Changing an antibody Fv against an AsnC family transcriptional regulator

The target is an AsnC family transcriptional regulator from Paracoccaceae, or possibly one domain of it.

Target sequence: MHCVFVQFRCTPGKTYEVARAIYDREIVSELFSTSGDWDLIAKVYIPADEDVGHYLSENLFGVPDIVRTLTTMTFKAF

Starting antibody, with each chain numbered sequentially: VH: QVQLQESGPGLVKPSETLSLTCTVSGYTINPEHLQGWIRQPPGKGLEWIGSISVWGYTYYNPSLKTRVTISVDTSKNQFSLKLSSVTAADTAVYYCARLERLRPSETGNLYSVFDIWGQGTMVTVSS VL: QSALTQPPSASGSPGQSVTISCTGTSSGGVNFDYLSWYQQHPGKAPKLMIYEVSKRPSGVPDRFSGSKSGNTASLTVSGLQAEDEADYYCSSRGYGVRYVFGGGTKLTVL

Structure prediction before any mutation:
């Protein structure tokens, strides 16, 4: 498993609906609402032999009201 | 005591709609669980049909997606399955089940297991 | 055609151990870190026996154990008893919130 962080910008007023849909898709270890330029941040574990972009696309695609995402790859946990 | 119980007609004619209800007792349908339907043709394996959250979000097996509707009625603590345009291939025991969401003890994502099952109800598709 | 493959049958004598395999591919989208096992006696609903590869729910005897290596999960039943004669299914989640079951393994106690 390797860990990535995904930030989400949501359609205004839709953040909690988006969070519920993401949570139901069982793609996250943790999911938080955030202040600033992003609305949500998720910690996601991905099997080491999976393509990160494909895995996130297949499991997040179809959630309405996600405007954009930012995926931050990690290299080592301390 | 937590219990799920399937109900509905045991005989359905070809091309009609199979309709089942699962009645939940011993707990209230809530965000920490998904509600699921699974079927098993006689002498064959288990097939997941679909799931629904308390919010009404549905997740369907792609092989059945065009024919399946799952709904939830929180006021009655029930959820339901409709399968349209049935054929003899849809003859099976139909189970409702609870999907309990779990937090892994190691690093990883939340996941679900089918922790509570109904008894199952046989539905035969026959003219 | 399941993304999880099990042998159709397995057998053992009372007191022996039997291992049932469940194999898939990484390209099949199934996450083996959360693989579960279900036991089903004839005419009964399935019962959860193993979750998270190797964890047992309360009430499941410790003679049921699970493990994995790569894309193969294994259920081992030790100290085989007559009541262990049942069908066994592996299951996990696939892409897009899909739940997949293996084809099932009939365990016969000789």

Every structure and every verdict on binding here comes from computation, with no experimental measurement behind it.

What does light Asn31Asp do to the starting design, the first incumbent? This CDR-L1 asparagine only grazes target Met1 and Pro47.

Result: The change is predicted to destabilize the complex greatly, and no reliable pose emerges. Added negative charge may suit this acid-rich site poorly, but such faint contacts do not explain the size of the effect.

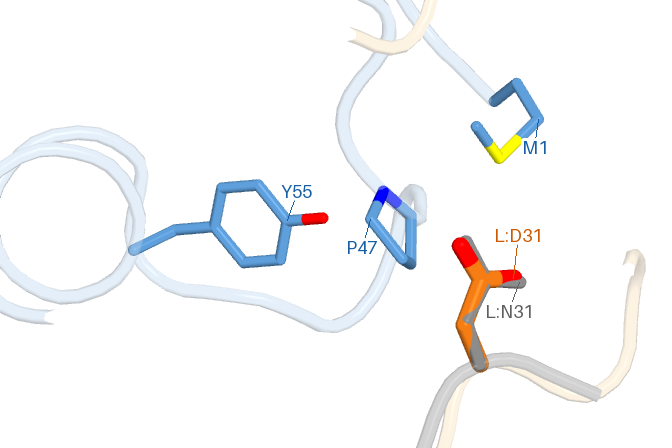
Light Asn31Asp is overlaid on the earlier pose near target Met1, Pro47 and Tyr55, with the old side chain gray, the new one orange and target residues blue. Each close-up shows one of several predicted models, with close polar atoms joined by dashes; the discussion ignores those that don't recur across predictions.

How does light Asp33Phe fare? The aspartate, also in CDR-L1, brushes target Met1.

Result: The modelled interaction gets much weaker, and the antibody has no dependable placement. An aromatic ring seems a reasonable partner for methionine, and the contacts leave this outcome unexplained.

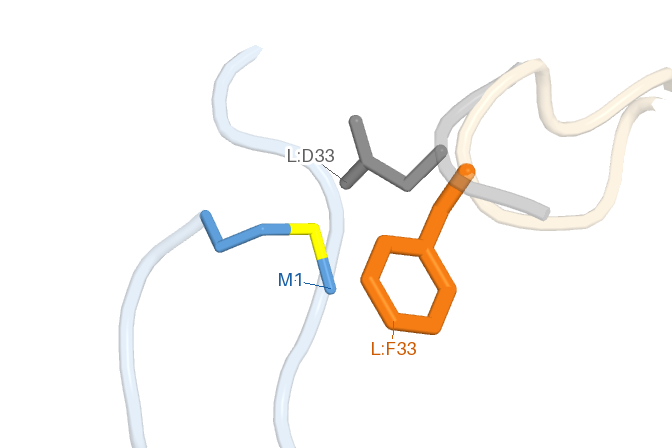
Light Asp33Phe is overlaid on the earlier pose beside target Met1.

What follows from heavy Ser112Lys + light Arg93Lys? Heavy Ser112, in CDR-H3, hydrogen bonds to target Glu26 through both backbone and side chain. Light Arg93, in CDR-L3, hydrogen bonds to target Asn59 and the backbone of target Arg25.

Result: The pair is predicted to be very harmful, leaving the binding mode uncertain. Lysine may be too long for the serine's place, and it cannot copy arginine's spread of hydrogen bond donors. Either change could be responsible.

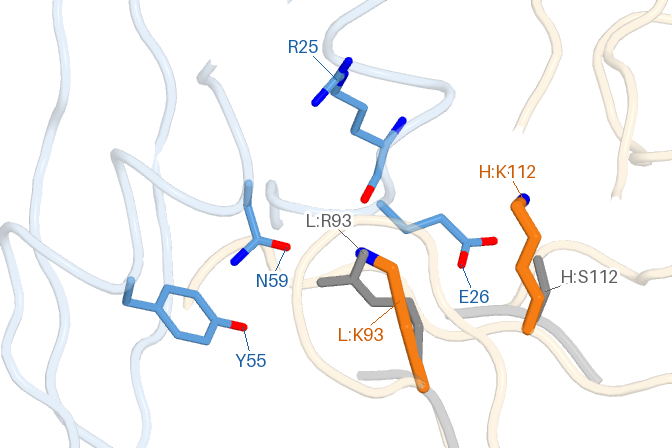
Heavy Ser112Lys + light Arg93Lys is overlaid on the earlier pose with target Arg25, Glu26, Tyr55 and Asn59.

Does light Ser26Met matter? This CDR-L1 serine has no lasting contact with the target.

Result: A large destabilization is predicted, again without a trustworthy pose. No lost contact accounts for it, though an effect on loop shape is possible.

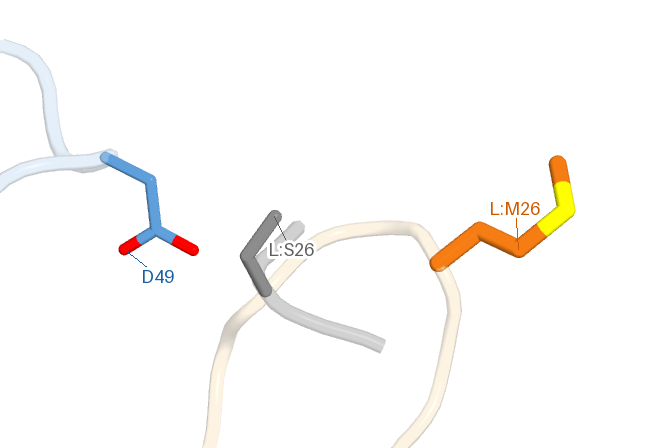
Light Ser26Met is overlaid on the earlier pose with target Asp49.

What happens with heavy Leu34Lys? The CDR-H1 leucine lies just within reach of target Asp24 and Glu26.

Result: The modelled interaction gets much stronger, and this variant becomes the incumbent. Heavy Lys34 forms a salt bridge with target Glu26, while heavy Tyr57 gains packing against target Asp24. The likely reason is that a flexible, positive side chain complements two carboxylates to which leucine offers little.

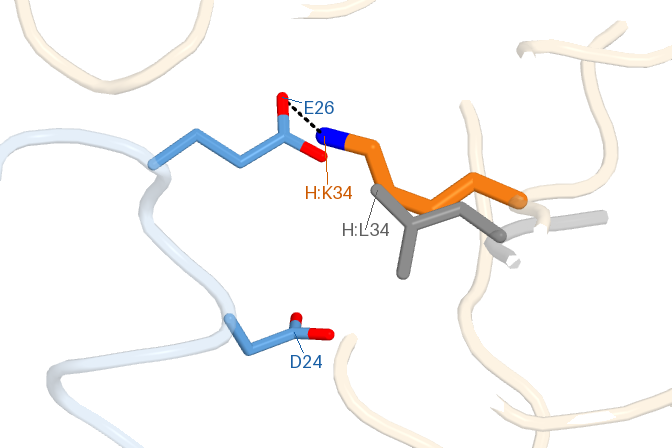
Heavy Leu34Lys is shown with target Asp24 and Glu26.

How does light Asp33Tyr + light Val97Pro compare? In the incumbent, light Asp33 rests against target Met1, and light Val97, in CDR-L3, against target Arg25.

Result: The pair is predicted to stabilize the complex, and both changes join heavy Lys34 in the new incumbent. Each new residue keeps its predecessor's partner, and heavy Tyr59 gains a hydrogen bond to the backbone of target Asp24. Proline may stiffen the loop and tyrosine may cover the methionine better, but their contributions cannot be separated here.

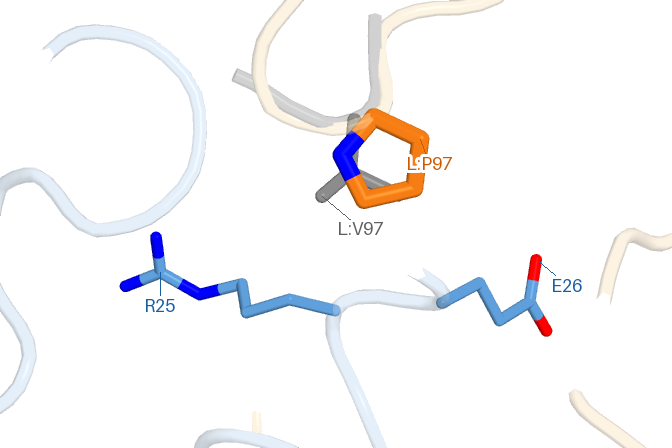
Light Val97Pro is shown with target Arg25 and Glu26.

What is the effect of heavy Asn109Pro + light Arg98Pro? Heavy Asn109, in CDR-H3, hydrogen bonds to the backbone of target Ile27, Ser29 and Tyr45, and packs against target Ile27, Val28 and Tyr45. Light Arg98, in CDR-L3, makes no steady contact.

Result: This variant is predicted to be strongly harmful. Heavy Pro109 touches target Met1, Ile27 and Tyr45 but makes none of those hydrogen bonds, and heavy Tyr59 loses its bonds to target Asp24. The missing amide is a plausible cause, although light Pro98, still out of contact, could also distort its loop.

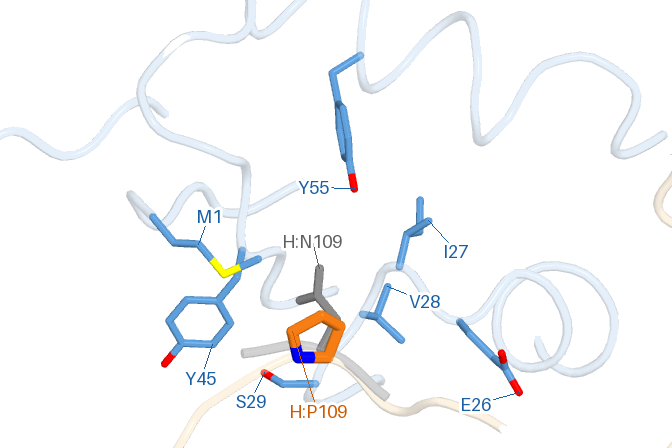
Heavy Asn109Pro is shown with target Met1, Glu26, Ile27, Val28, Ser29, Tyr45 and Tyr55.

What about light Tyr34Phe + light Arg93Thr? The CDR-L1 tyrosine skims target Met1. The arginine now hydrogen bonds to the backbone of target Arg25 and Glu26, as well as to target Asn59.

Result: The modelled interaction gets weaker. Light Phe34 packs against target Met1, but light Thr93 has no stable partner, and heavy Tyr59 and Ser112 each lose a hydrogen bond. Threonine is probably too short to replace arginine, though the paired change prevents firm blame.

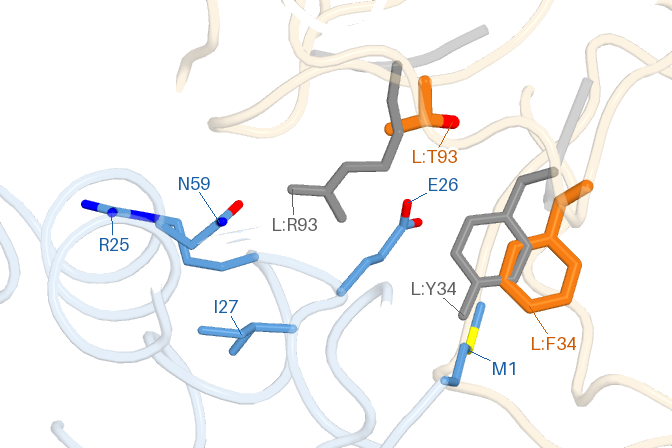
Light Tyr34Phe + light Arg93Thr is shown with target Met1, Arg25, Glu26, Ile27 and Asn59.

Where does heavy Tyr57Phe + light Arg93Ala lead? Heavy Tyr57, in CDR-H2, lies against target Arg20, Ala21 and Asp24 on a helix, while light Arg93 bonds to target Arg25, Glu26 and Asn59.

Result: The changes are predicted to destabilize the complex. Heavy Phe57 preserves the packing, whereas light Ala93 loses touch with the target. Heavy Tyr59 and Arg101 also give up their bonds to the backbone of target Asp24. Losing the arginine looks the likelier cause, but a role for the tyrosine hydroxyl is not excluded.

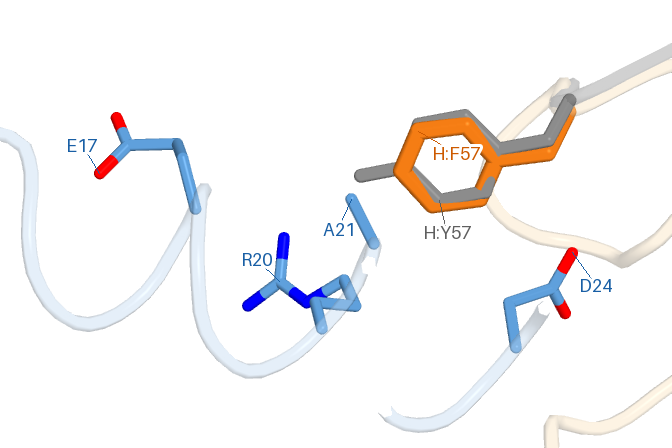
Heavy Tyr57Phe is shown with target Glu17, Arg20, Ala21 and Asp24.

What comes of heavy Lys34Leu + light Pro97Val, which restores two starting residues? The lysine pairs with target Glu26, and the proline sits against target Arg25.

Result: The predicted harm is large, and no convincing pose remains. Loss of the salt bridge probably contributes. This variant differs from the start only by light Tyr33, so, as with phenylalanine earlier, an aromatic ring there seems insufficient on its own.

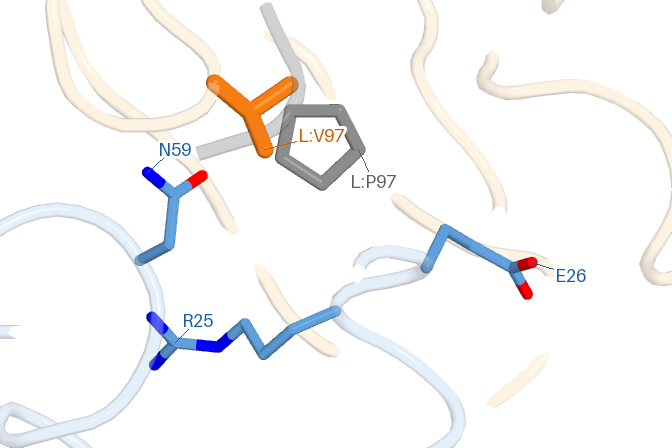
Light Pro97Val is shown with target Arg25, Glu26 and Asn59.

How does the complex respond to heavy Leu110Phe + heavy Tyr111Arg in CDR-H3? The leucine packs against target Tyr23 and shares a backbone hydrogen bond with target Val28. The tyrosine has only glancing contact with target Glu26.

Result: The modelled interaction becomes far weaker. Heavy Phe110 touches target Tyr23 and Glu26 but lacks the backbone bond, and heavy Arg111 finds no steady partner. Heavy Arg101 loses its salt bridge to target Glu26, and heavy Arg103 its bond to the backbone of target Ser29. One or both changes probably shift the loop out of register.

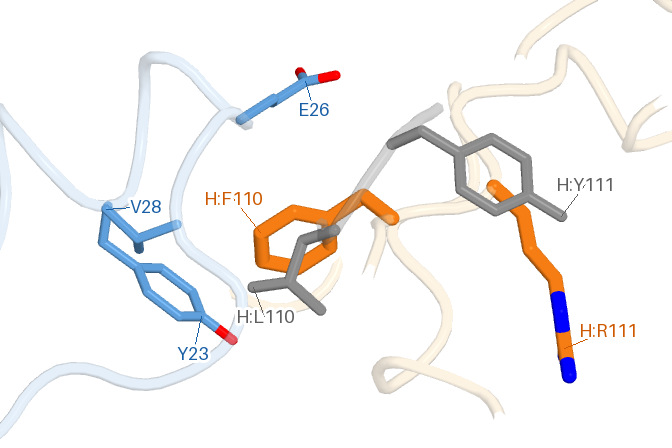
Heavy Leu110Phe + heavy Tyr111Arg is shown with target Tyr23, Glu26 and Val28.

What does light Arg93Asp do alone? It reverses the charge of the residue that bonds to target Asn59 and the backbone of target Arg25 and Glu26.

Result: The change is predicted to be harmful. Light Asp93 makes no persistent contact, light Tyr95 loses its packing on target Glu58, and heavy Tyr59 loses its backbone bond to target Asp24. This isolates light position 93. Together with the lysine, threonine and alanine variants, it suggests that arginine's reach and multiple donors matter beyond charge alone.

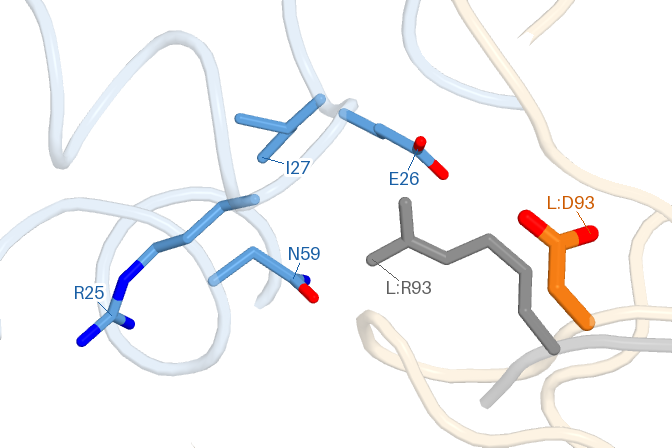
Light Arg93Asp is shown with target Arg25, Glu26, Ile27 and Asn59.

How does heavy Leu102Arg + heavy Asn109Pro turn out? The CDR-H3 leucine has no regular target partner, while the asparagine bonds to the backbone of target Ile27, Ser29 and Tyr45.

Result: Predicted stability falls. Heavy Arg102 stays out of contact, heavy Pro109 merely packs against target Met1 and Ile27, and neighboring heavy Gly108 loses its bond to target Ser29. Both variants with this proline lose the asparagine's hydrogen bonds, which points to their importance, although neither tests it alone.

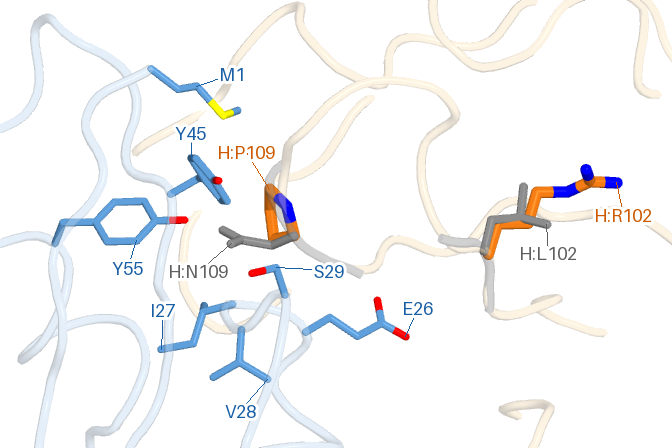
Heavy Leu102Arg + heavy Asn109Pro is shown with target Met1, Glu26, Ile27, Val28, Ser29, Tyr45 and Tyr55.

What is predicted for heavy Ser53Lys + light Tyr99His? The CDR-H2 serine hydrogen bonds to target Asp24, and the CDR-L3 tyrosine to target Glu26.

Result: The pair is predicted to destabilize the complex severely. Heavy Lys53 gains a salt bridge to target Asp24, but heavy Trp55 and Tyr57 come away from target Arg20, and light His99 has no lasting contact. Lysine may crowd the helix, and histidine is probably too short to reach the glutamate.

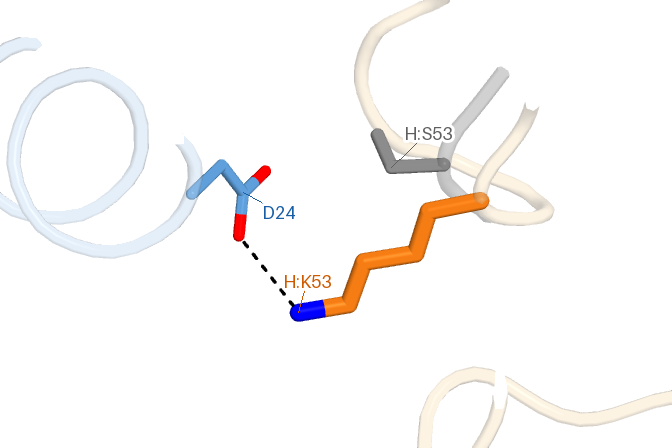
Heavy Ser53Lys is shown with target Asp24.

And heavy Ser53Lys + light Tyr95Arg? The serine bonds to target Asp24. Light Tyr95, in CDR-L3, hydrogen bonds to target Glu50 and packs against target Glu50, His54, Tyr55 and Glu58.

Result: Despite new salt bridges, the modelled interaction gets much weaker. Heavy Lys53 pairs with target Asp24 and light Arg95 with target Glu58, but the tyrosine's other contacts vanish, and heavy Trp55 again leaves target Arg20. Charge pairing apparently cannot repay the lost aromatic packing, though the cost of each change is unknown.

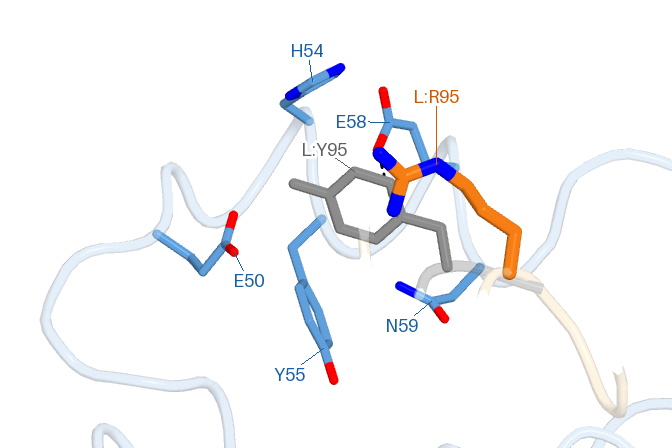
Light Tyr95Arg is shown with target Glu50, His54, Tyr55, Glu58 and Asn59.

What does heavy Tyr59Thr bring? This CDR-H2 tyrosine hydrogen bonds to the side chain and backbone of target Asp24, and packs against target Asp24 and Arg25.

Result: The change is predicted to be very harmful. Heavy Thr59 makes no steady contact, and heavy Arg101 loses its backbone bond and packing at target Asp24, along with its salt bridge to target Glu26. Threonine keeps a hydroxyl but presumably lacks the reach and surface to support this network.

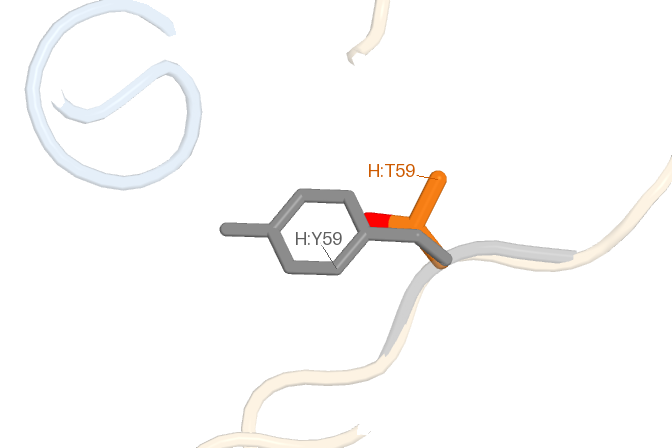
Heavy Tyr59Thr is shown with the old binder overlaid on the new pose and no target residue near enough to draw.

The best design overall is the incumbent carrying heavy Leu34Lys + light Asp33Tyr + light Val97Pro. Its interface is modelled with confidence and predicted to be much stronger than the starting one.

Final sequence: VH: QVQLQESGPGLVKPSETLSLTCTVSGYTINPEHKQGWIRQPPGKGLEWIGSISVWGYTYYNPSLKTRVTISVDTSKNQFSLKLSSVTAADTAVYYCARLERLRPSETGNLYSVFDIWGQGTMVTVSS VL: QSALTQPPSASGSPGQSVTISCTGTSSGGVNFYYLSWYQQHPGKAPKLMIYEVSKRPSGVPDRFSGSKSGNTASLTVSGLQAEDEADYYCSSRGYGPRYVFGGGTKLTVL

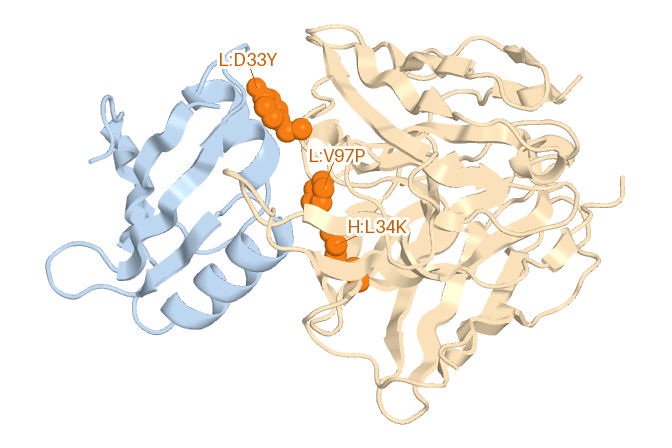
The whole final complex has the target in pale blue, the antibody in pale orange and the changed side chains as orange spheres.

The predictions favor a binder that surrounds target Asp24 and Glu26 with well-placed charges and hydrogen bond donors: lysine at heavy 34, arginine at heavy 101 and light 93, small serines at heavy 53 and 112, and tyrosines at heavy 59 and light 99. Aromatic rings at heavy 55 and 57 cover the target helix around Arg20, and light Tyr95 spans target Glu50, His54, Tyr55 and Glu58. Heavy Asn109 and Leu110 suit the target backbone from Ile27 to Ser29. Light Tyr33 and Pro97 are favored together, in the presence of heavy Lys34.

The predictions argue against shortening heavy Tyr59 or light Arg93, placing proline at heavy 109, or assuming that peripheral CDR-L1 positions are free to change. Positive charge is favored where it adds a salt bridge while sparing existing packing and hydrogen bonds, and disfavored where it displaces them.